Interviewer: The target is a DUF2513 domain-containing protein from Aliivibrio fischeri.

Target sequence: MKGVTVKREIELVRDILFSIEKTDDIKSINTYPLDIVNKHVDLLIEGGFVIKNNYGFDSVFLIDYRLTWNGHEFLDAIRQNEVWSTIKTEFKDASISTIFKVGKELVEGITKKKLEKYIGFES

Starting minibinder: MSELARRLNKIREEVYEEYIRKKEEELEGVSGEEKKKKIKKAKKDFAKKFKEFKEKLEKEEEERRRQ

Predicted complex (target, then binder):
Amino acid sequence: MKGVTVKREIELVRDILFSIEKTDDIKSINTYPLDIVNKHVDLLIEGGFVIKNNYGFDSVFLIDYRLTWNGHEFLDAIRQNEVWSTIKTEFKDASISTIFKVGKELVEGITKKKLEKYIGFES
Amino acid sequence: MSELARRLNKIREEVYEEYIRKKEEELEGVSGEEKKKKIKKAKKDFAKKFKEFKEKLEKEEEERRRQ
Repeated sequence: MKGVTVKREIELVRDILFSIEKTDDIKSINTYPLDIVNKHVDLLIEGGFVIKNNYGFDSVFLIDYRLTWNGHEFLDAIRQNEVWSTIKTEFKDASISTIFKVGKELVEGITKKKLEKYIGFES
Repeated sequence: MSELARRLNKIREEVYEEYIRKKEEELEGVSGEEKKKKIKKAKKDFAKKFKEFKEKLEKEEEERRRQ
């Protein structure tokens, strides 16, 4: 169907990060047109979360990806259910860089709560 | 300095200040010398527990990055 609103799909961003972490590719992602998936990968590369690797051997070109340090940190943040749920409900339309920043801040809040619990302190 | 270390320092400072502030409020009716003793113990207890927490967190983060 043409004319589907092309928005940043935060669920697609998450799926791409998971796929690259597990398999170094995006082959398992078939819920969106490849063109849309590639545009989101390009945004993640531009943001510094993903690196694209190209191999050329005997006229065979292989493309795989890897997560950067920030890419792993981003995925680690949104892997947490509390963080992901908040981002989906409150930051769905935000830029990828804003979602990353918010994700880090939410993880900090969770870490603070864990520390408070560990020392027996309720703020 | 690593980003993890910076975030942990920020969190440590925030929790420490509130923890000590609350201890001082709880001890408002306590004698000055006994209050000083209890605050000193609370500061030592916090430092010990934070070190343990930091080590646990760093191990957990390292494991997640390998998966």

Every structure and binding outcome here is a computed prediction, not a measurement.

What happens with Ile11Glu+Phe50Val in the binder?

Designer: A large predicted loss. Ile11, on binder helix 1, rests against target Thr111 and Lys112, while Phe50, on helix 2, meets target Leu115. The variant has no reliable placement. Adding charge and removing hydrophobic bulk could both spoil this packing, but their effects can't be separated.

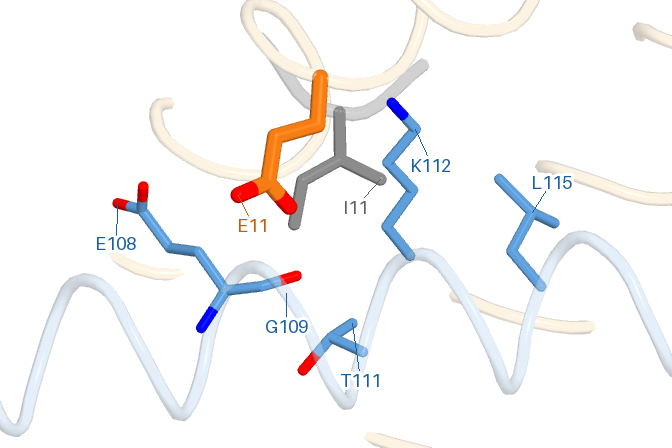
Ile11Glu overlaid on the earlier pose near target Thr111 and Lys112, with the old side chain gray, the new one orange and target residues blue. In every panel, a dashed line is a polar contact in that particular model; the discussion ignores those that don't recur across predictions.

Interviewer: What about Arg65Asn?

Designer: The prediction is essentially unchanged. Arg65, near the end of binder helix 2, has no consistent partner in this design, and asparagine only grazes target Arg66, Leu67 and His72. The start remains the current lead.

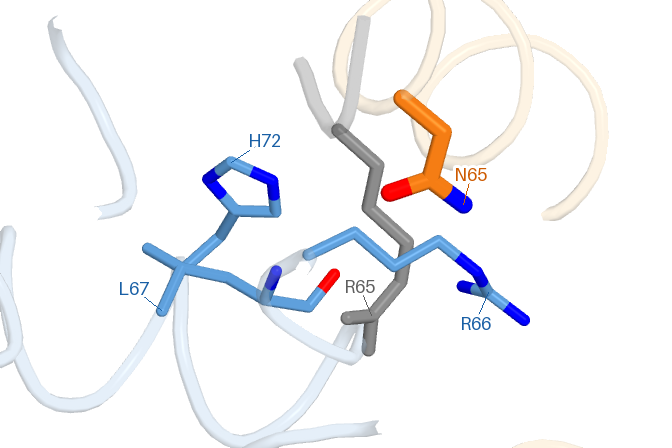
Arg65Asn near target Arg66, Leu67 and His72, with the old binder overlaid on the new pose.

Interviewer: And Phe53Ile?

Designer: The calculation strongly disfavors it. Phe53, on binder helix 2, nestles among target Thr111, Lys114, Leu115 and Tyr118. With isoleucine, the binding arrangement becomes uncertain. Hydrophobicity alone seems insufficient here, since a branched side chain lacks the ring's reach and flat face.

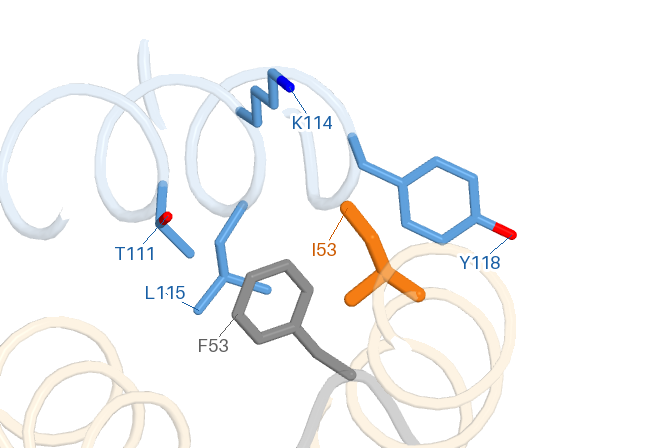
Phe53Ile with target Thr111, Lys114, Leu115 and Tyr118.

Interviewer: How does Lys49Leu+Phe53Tyr fare?

Designer: The predicted effect is negative. Lys49, on binder helix 2, lies along target Tyr118 and Ile119. Leucine shortens that reach, while tyrosine adds a polar hydroxyl to the ring at 53. Either might hurt, but there is no dependable model of the new contacts.

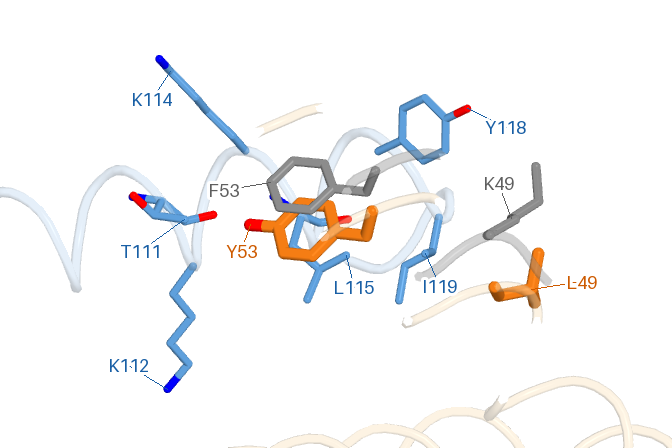
Lys49Leu+Phe53Tyr overlaid on the earlier pose near target Leu115, Tyr118 and Ile119.

Interviewer: What does Ile11Val do?

Designer: It brings a predicted gain and becomes the current lead. Valine keeps the contacts with target Thr111 and Lys112 and adds Leu115. The binder shifts, so its Glu3 meets target Glu73, and its Arg7 touches target Val107 and hydrogen-bonds to Thr111. Trimming one carbon may let the helices settle together better.

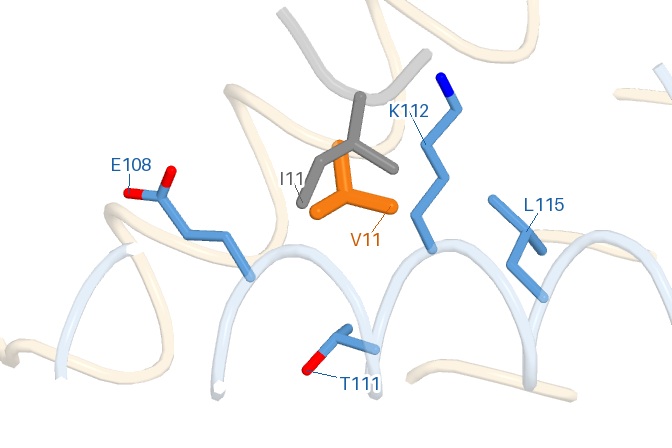
Ile11Val with target Thr111, Lys112 and Leu115.

Interviewer: What about Phe50Met+Phe53Tyr?

Designer: That gives a large predicted loss. Methionine still reaches target Leu115, but tyrosine lacks the old ring's contact with target Thr111. The pose moves, separating binder Val11 from target Leu115 and creating contacts with target Trp69, Asn70 and His72. Both designs with tyrosine at 53 fall behind, though neither isolates it.

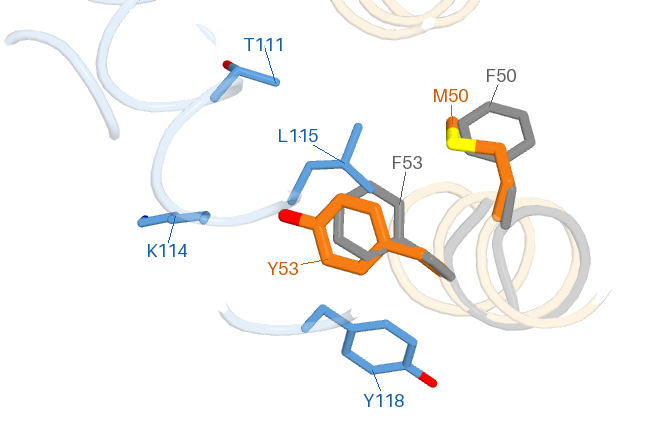
Phe50Met+Phe53Tyr near target Thr111, Leu115 and Tyr118, with the old binder overlaid on the new pose.

Interviewer: And Glu3Phe+Glu52Asp?

Designer: The predicted effect is neutral, so neither is kept. Phenylalanine, early in binder helix 1, removes a negative charge near target Asp76 and spreads across Glu73, Asp76, Ala77 and Val107. On helix 2, the shorter Asp52 still touches target Tyr118 but loses the hydrogen bond. Binder Arg7 trades its hydrogen bond with target Thr111 for a salt bridge to Glu108. These changes may cancel.

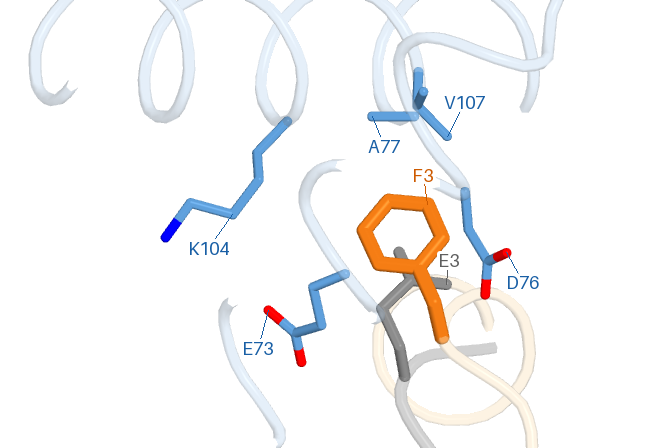
Glu3Phe with target Glu73, Asp76, Ala77 and Val107.

Interviewer: How about Glu52Thr+Arg65Lys?

Designer: The calculation puts it about level with the current lead, which stays. Threonine touches target Tyr118 without glutamate's hydrogen bond. Binder Arg65 by now forms a salt bridge with target Asp76, which lysine only brushes. Neither polar link appears essential.

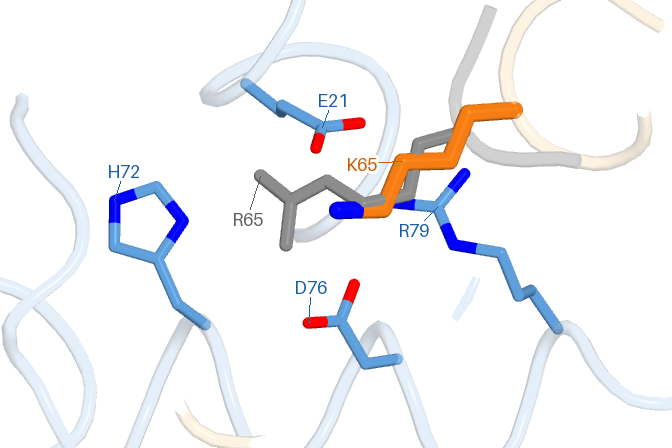
Arg65Lys with target Asp76 and Arg79.

Interviewer: What comes of Leu8Met+Arg64Leu?

Designer: The calculation favors it, and both swaps carry forward. On binder helix 1, Met8 only skims target Thr111, as leucine does. On helix 2, Leu64 preserves packing against target Arg79 and Gln80 while removing a positive charge near target Lys114. Reduced repulsion is a plausible reason, though neither swap is tested alone.

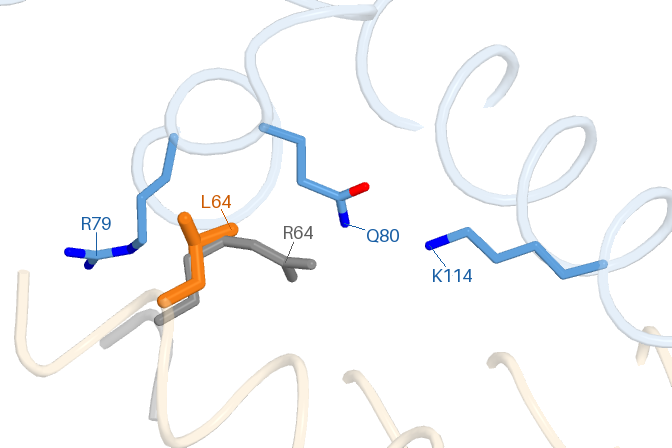
Arg64Leu with target Arg79, Gln80 and Lys114.

Interviewer: And Lys22Tyr?

Designer: The predicted effect is strongly negative. Lys22, on binder helix 1, leans on target Phe121, and the tyrosine design finds no convincing pose. Lysine's flexible carbon chain may fit against that ring where a rigid aromatic cannot.

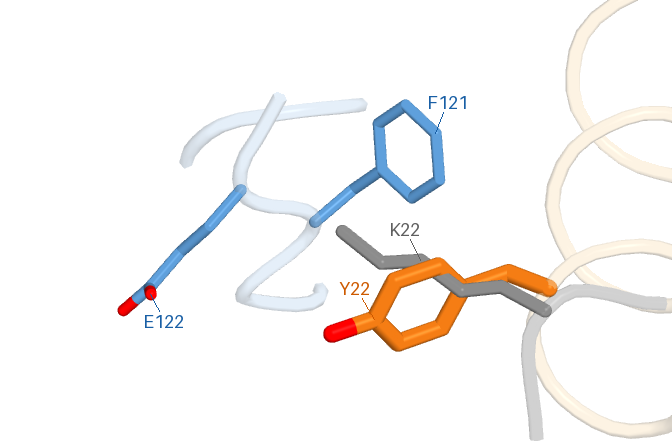
Lys22Tyr with target Phe121 and Glu122.

Interviewer: What about Val15Phe+Glu18Trp?

Designer: It is heavily disfavored by the calculation. On binder helix 1, Val15 fits among target Lys112, Leu115 and Glu116, while Glu18 touches target Phe121 and forms a salt bridge with Lys112. Two big rings may crowd this face, and the charge pairing is removed, but the new arrangement is too uncertain to interpret.

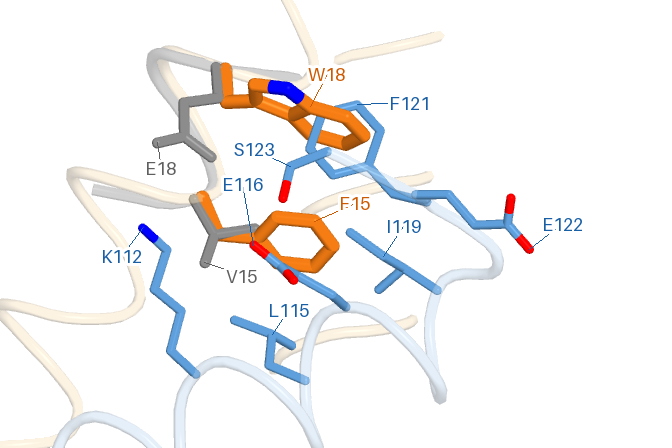
Val15Phe+Glu18Trp overlaid on the earlier pose near target Lys112, Leu115, Glu116 and Phe121.

Interviewer: How does Glu18Ile+Arg65Gln compare?

Designer: It shows a predicted loss. Isoleucine contacts target Phe121 and Ser123, and glutamine stays against target Arg79, but the salt bridges to target Lys112 and Asp76 both disappear. Since earlier swaps at binder position 65 change little, position 18 is the likelier cause, though that is unproven.

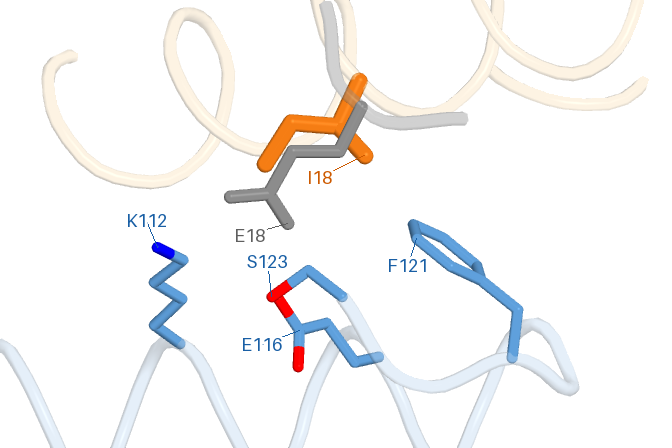
Glu18Ile with target Lys112, Phe121 and Ser123.

Interviewer: And Leu57Tyr+Leu64Phe?

Designer: The calculation disfavors this pair on binder helix 2. Leu57 hardly reaches target Thr111 and Lys114, whereas tyrosine meets target Trp69 and hydrogen-bonds to Glu73 and Thr111. Binder position 64 leaves target Arg79 and Gln80 for Thr68, Trp69 and His72, and binder Arg7 loses its hydrogen bond to target Thr111. The new contacts apparently fail to repay those displaced.

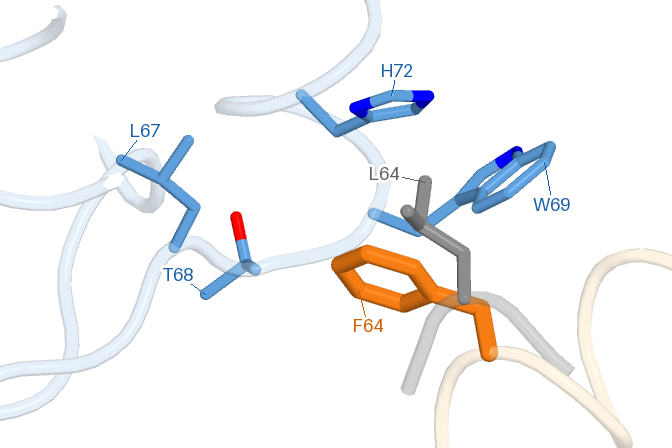
Leu64Phe near target Thr68, Trp69 and His72, with the old binder overlaid on the new pose.

Interviewer: What does Val11Trp+Glu60Tyr do?

Designer: The predicted loss is large, and no trustworthy pose emerges. Glu60, on binder helix 2, only grazes target Lys114, while binder Val11 sits against target Thr111, Lys112 and Leu115. Tryptophan probably overfills a site where valine outperforms isoleucine, although the tyrosine may contribute.

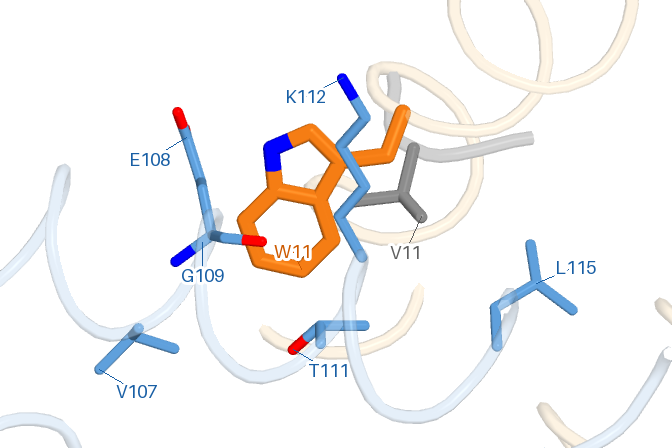
Val11Trp overlaid on the earlier pose near target Thr111, Lys112 and Leu115.

Interviewer: How about Leu4Phe+Lys56Ile?

Designer: The predicted effect is positive, making this the current lead. On binder helix 2, Ile56 rests against target Tyr118, which lysine scarcely reaches, and binder Met8 now settles against target Thr111. Position 4, on binder helix 1, has no lasting target contact either way. Hydrophobic cover for the tyrosine ring could explain the gain, but an indirect role for Phe4 remains possible.

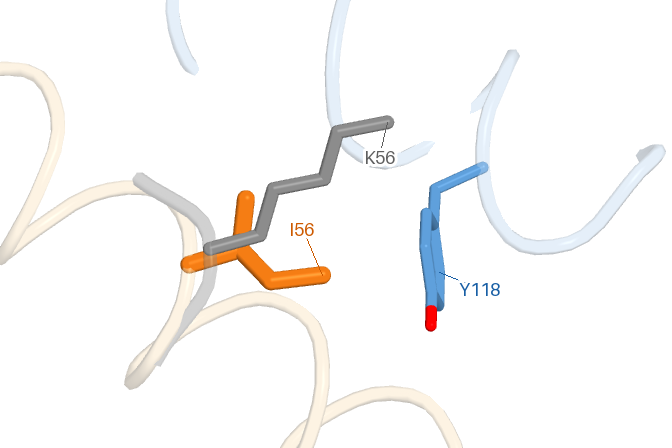
Lys56Ile with target Tyr118.

Interviewer: And Glu61Asp?

Designer: A large predicted loss, so it is dropped. Glu61, on binder helix 2, only brushes target Gln80, and aspartate has no stable partner. Elsewhere, binder Arg7 and Met8 lose packing against target Thr111, as does binder Arg65 against target Asp76. The local contacts don't explain so large an effect.

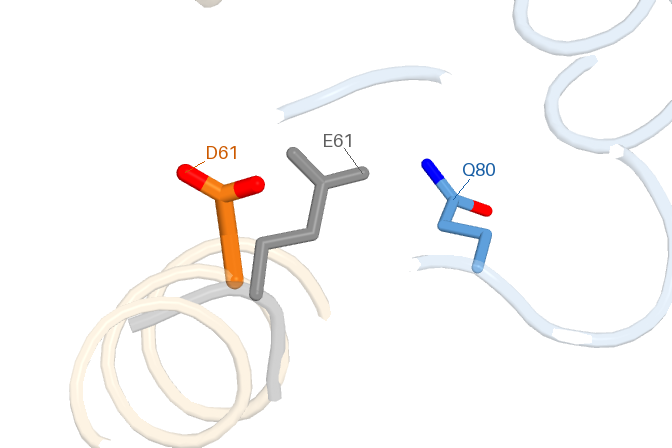
Glu61Asp with target Gln80.

Interviewer: Which design is best overall?

Designer: The one carrying Leu4Phe+Leu8Met+Ile11Val+Lys56Ile+Arg64Leu. It shows a large predicted gain over the start, with a confidently modelled interface.

Final sequence: MSEFARRMNKVREEVYEEYIRKKEEELEGVSGEEKKKKIKKAKKDFAKKFKEFKEILEKEEEELRRQ

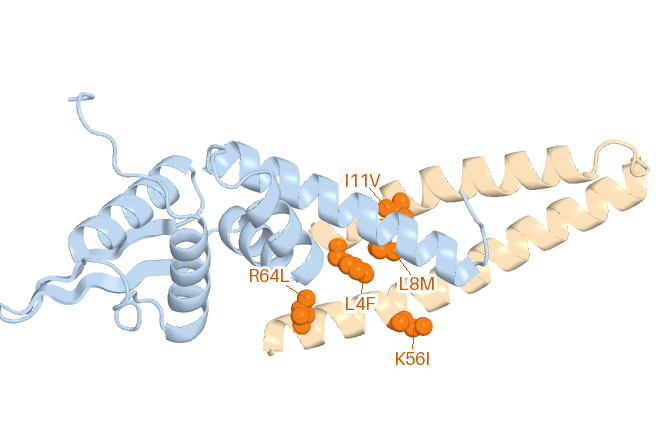
The final complex, with the target pale blue, the binder pale orange and side chains that differ from the start as orange spheres.

Interviewer: What does this target want from a binder?

Designer: The predictions favor two helices fitted closely against the target's Val107 to Ile119 stretch and the loop residue Phe121. On binder helix 1, that means small hydrophobic valines at 11 and 15 beside target Leu115, with binder Glu18, Tyr19 and flexible Lys22 around target Phe121. Binder Arg7 and Lys10 add polar links to target Thr111 and Glu108, respectively.

On binder helix 2, the favored design keeps Phe50 and Phe53 against target Leu115, Phe46 and Lys49 against target Ile119, and Ile56 against target Tyr118. It also has an uncharged leucine at 64, near target Arg79 and Lys114. Binder positions 3, 52 and 65 look more tolerant.

The calculations argue against charge or bulk at binder position 11, big rings at 15, 18 or 22, replacing Phe53, and shortening Glu61, though several of these warnings rest on paired swaps. Designs that gain contacts around target Trp69 while giving up existing ones at Thr111 are also disfavored.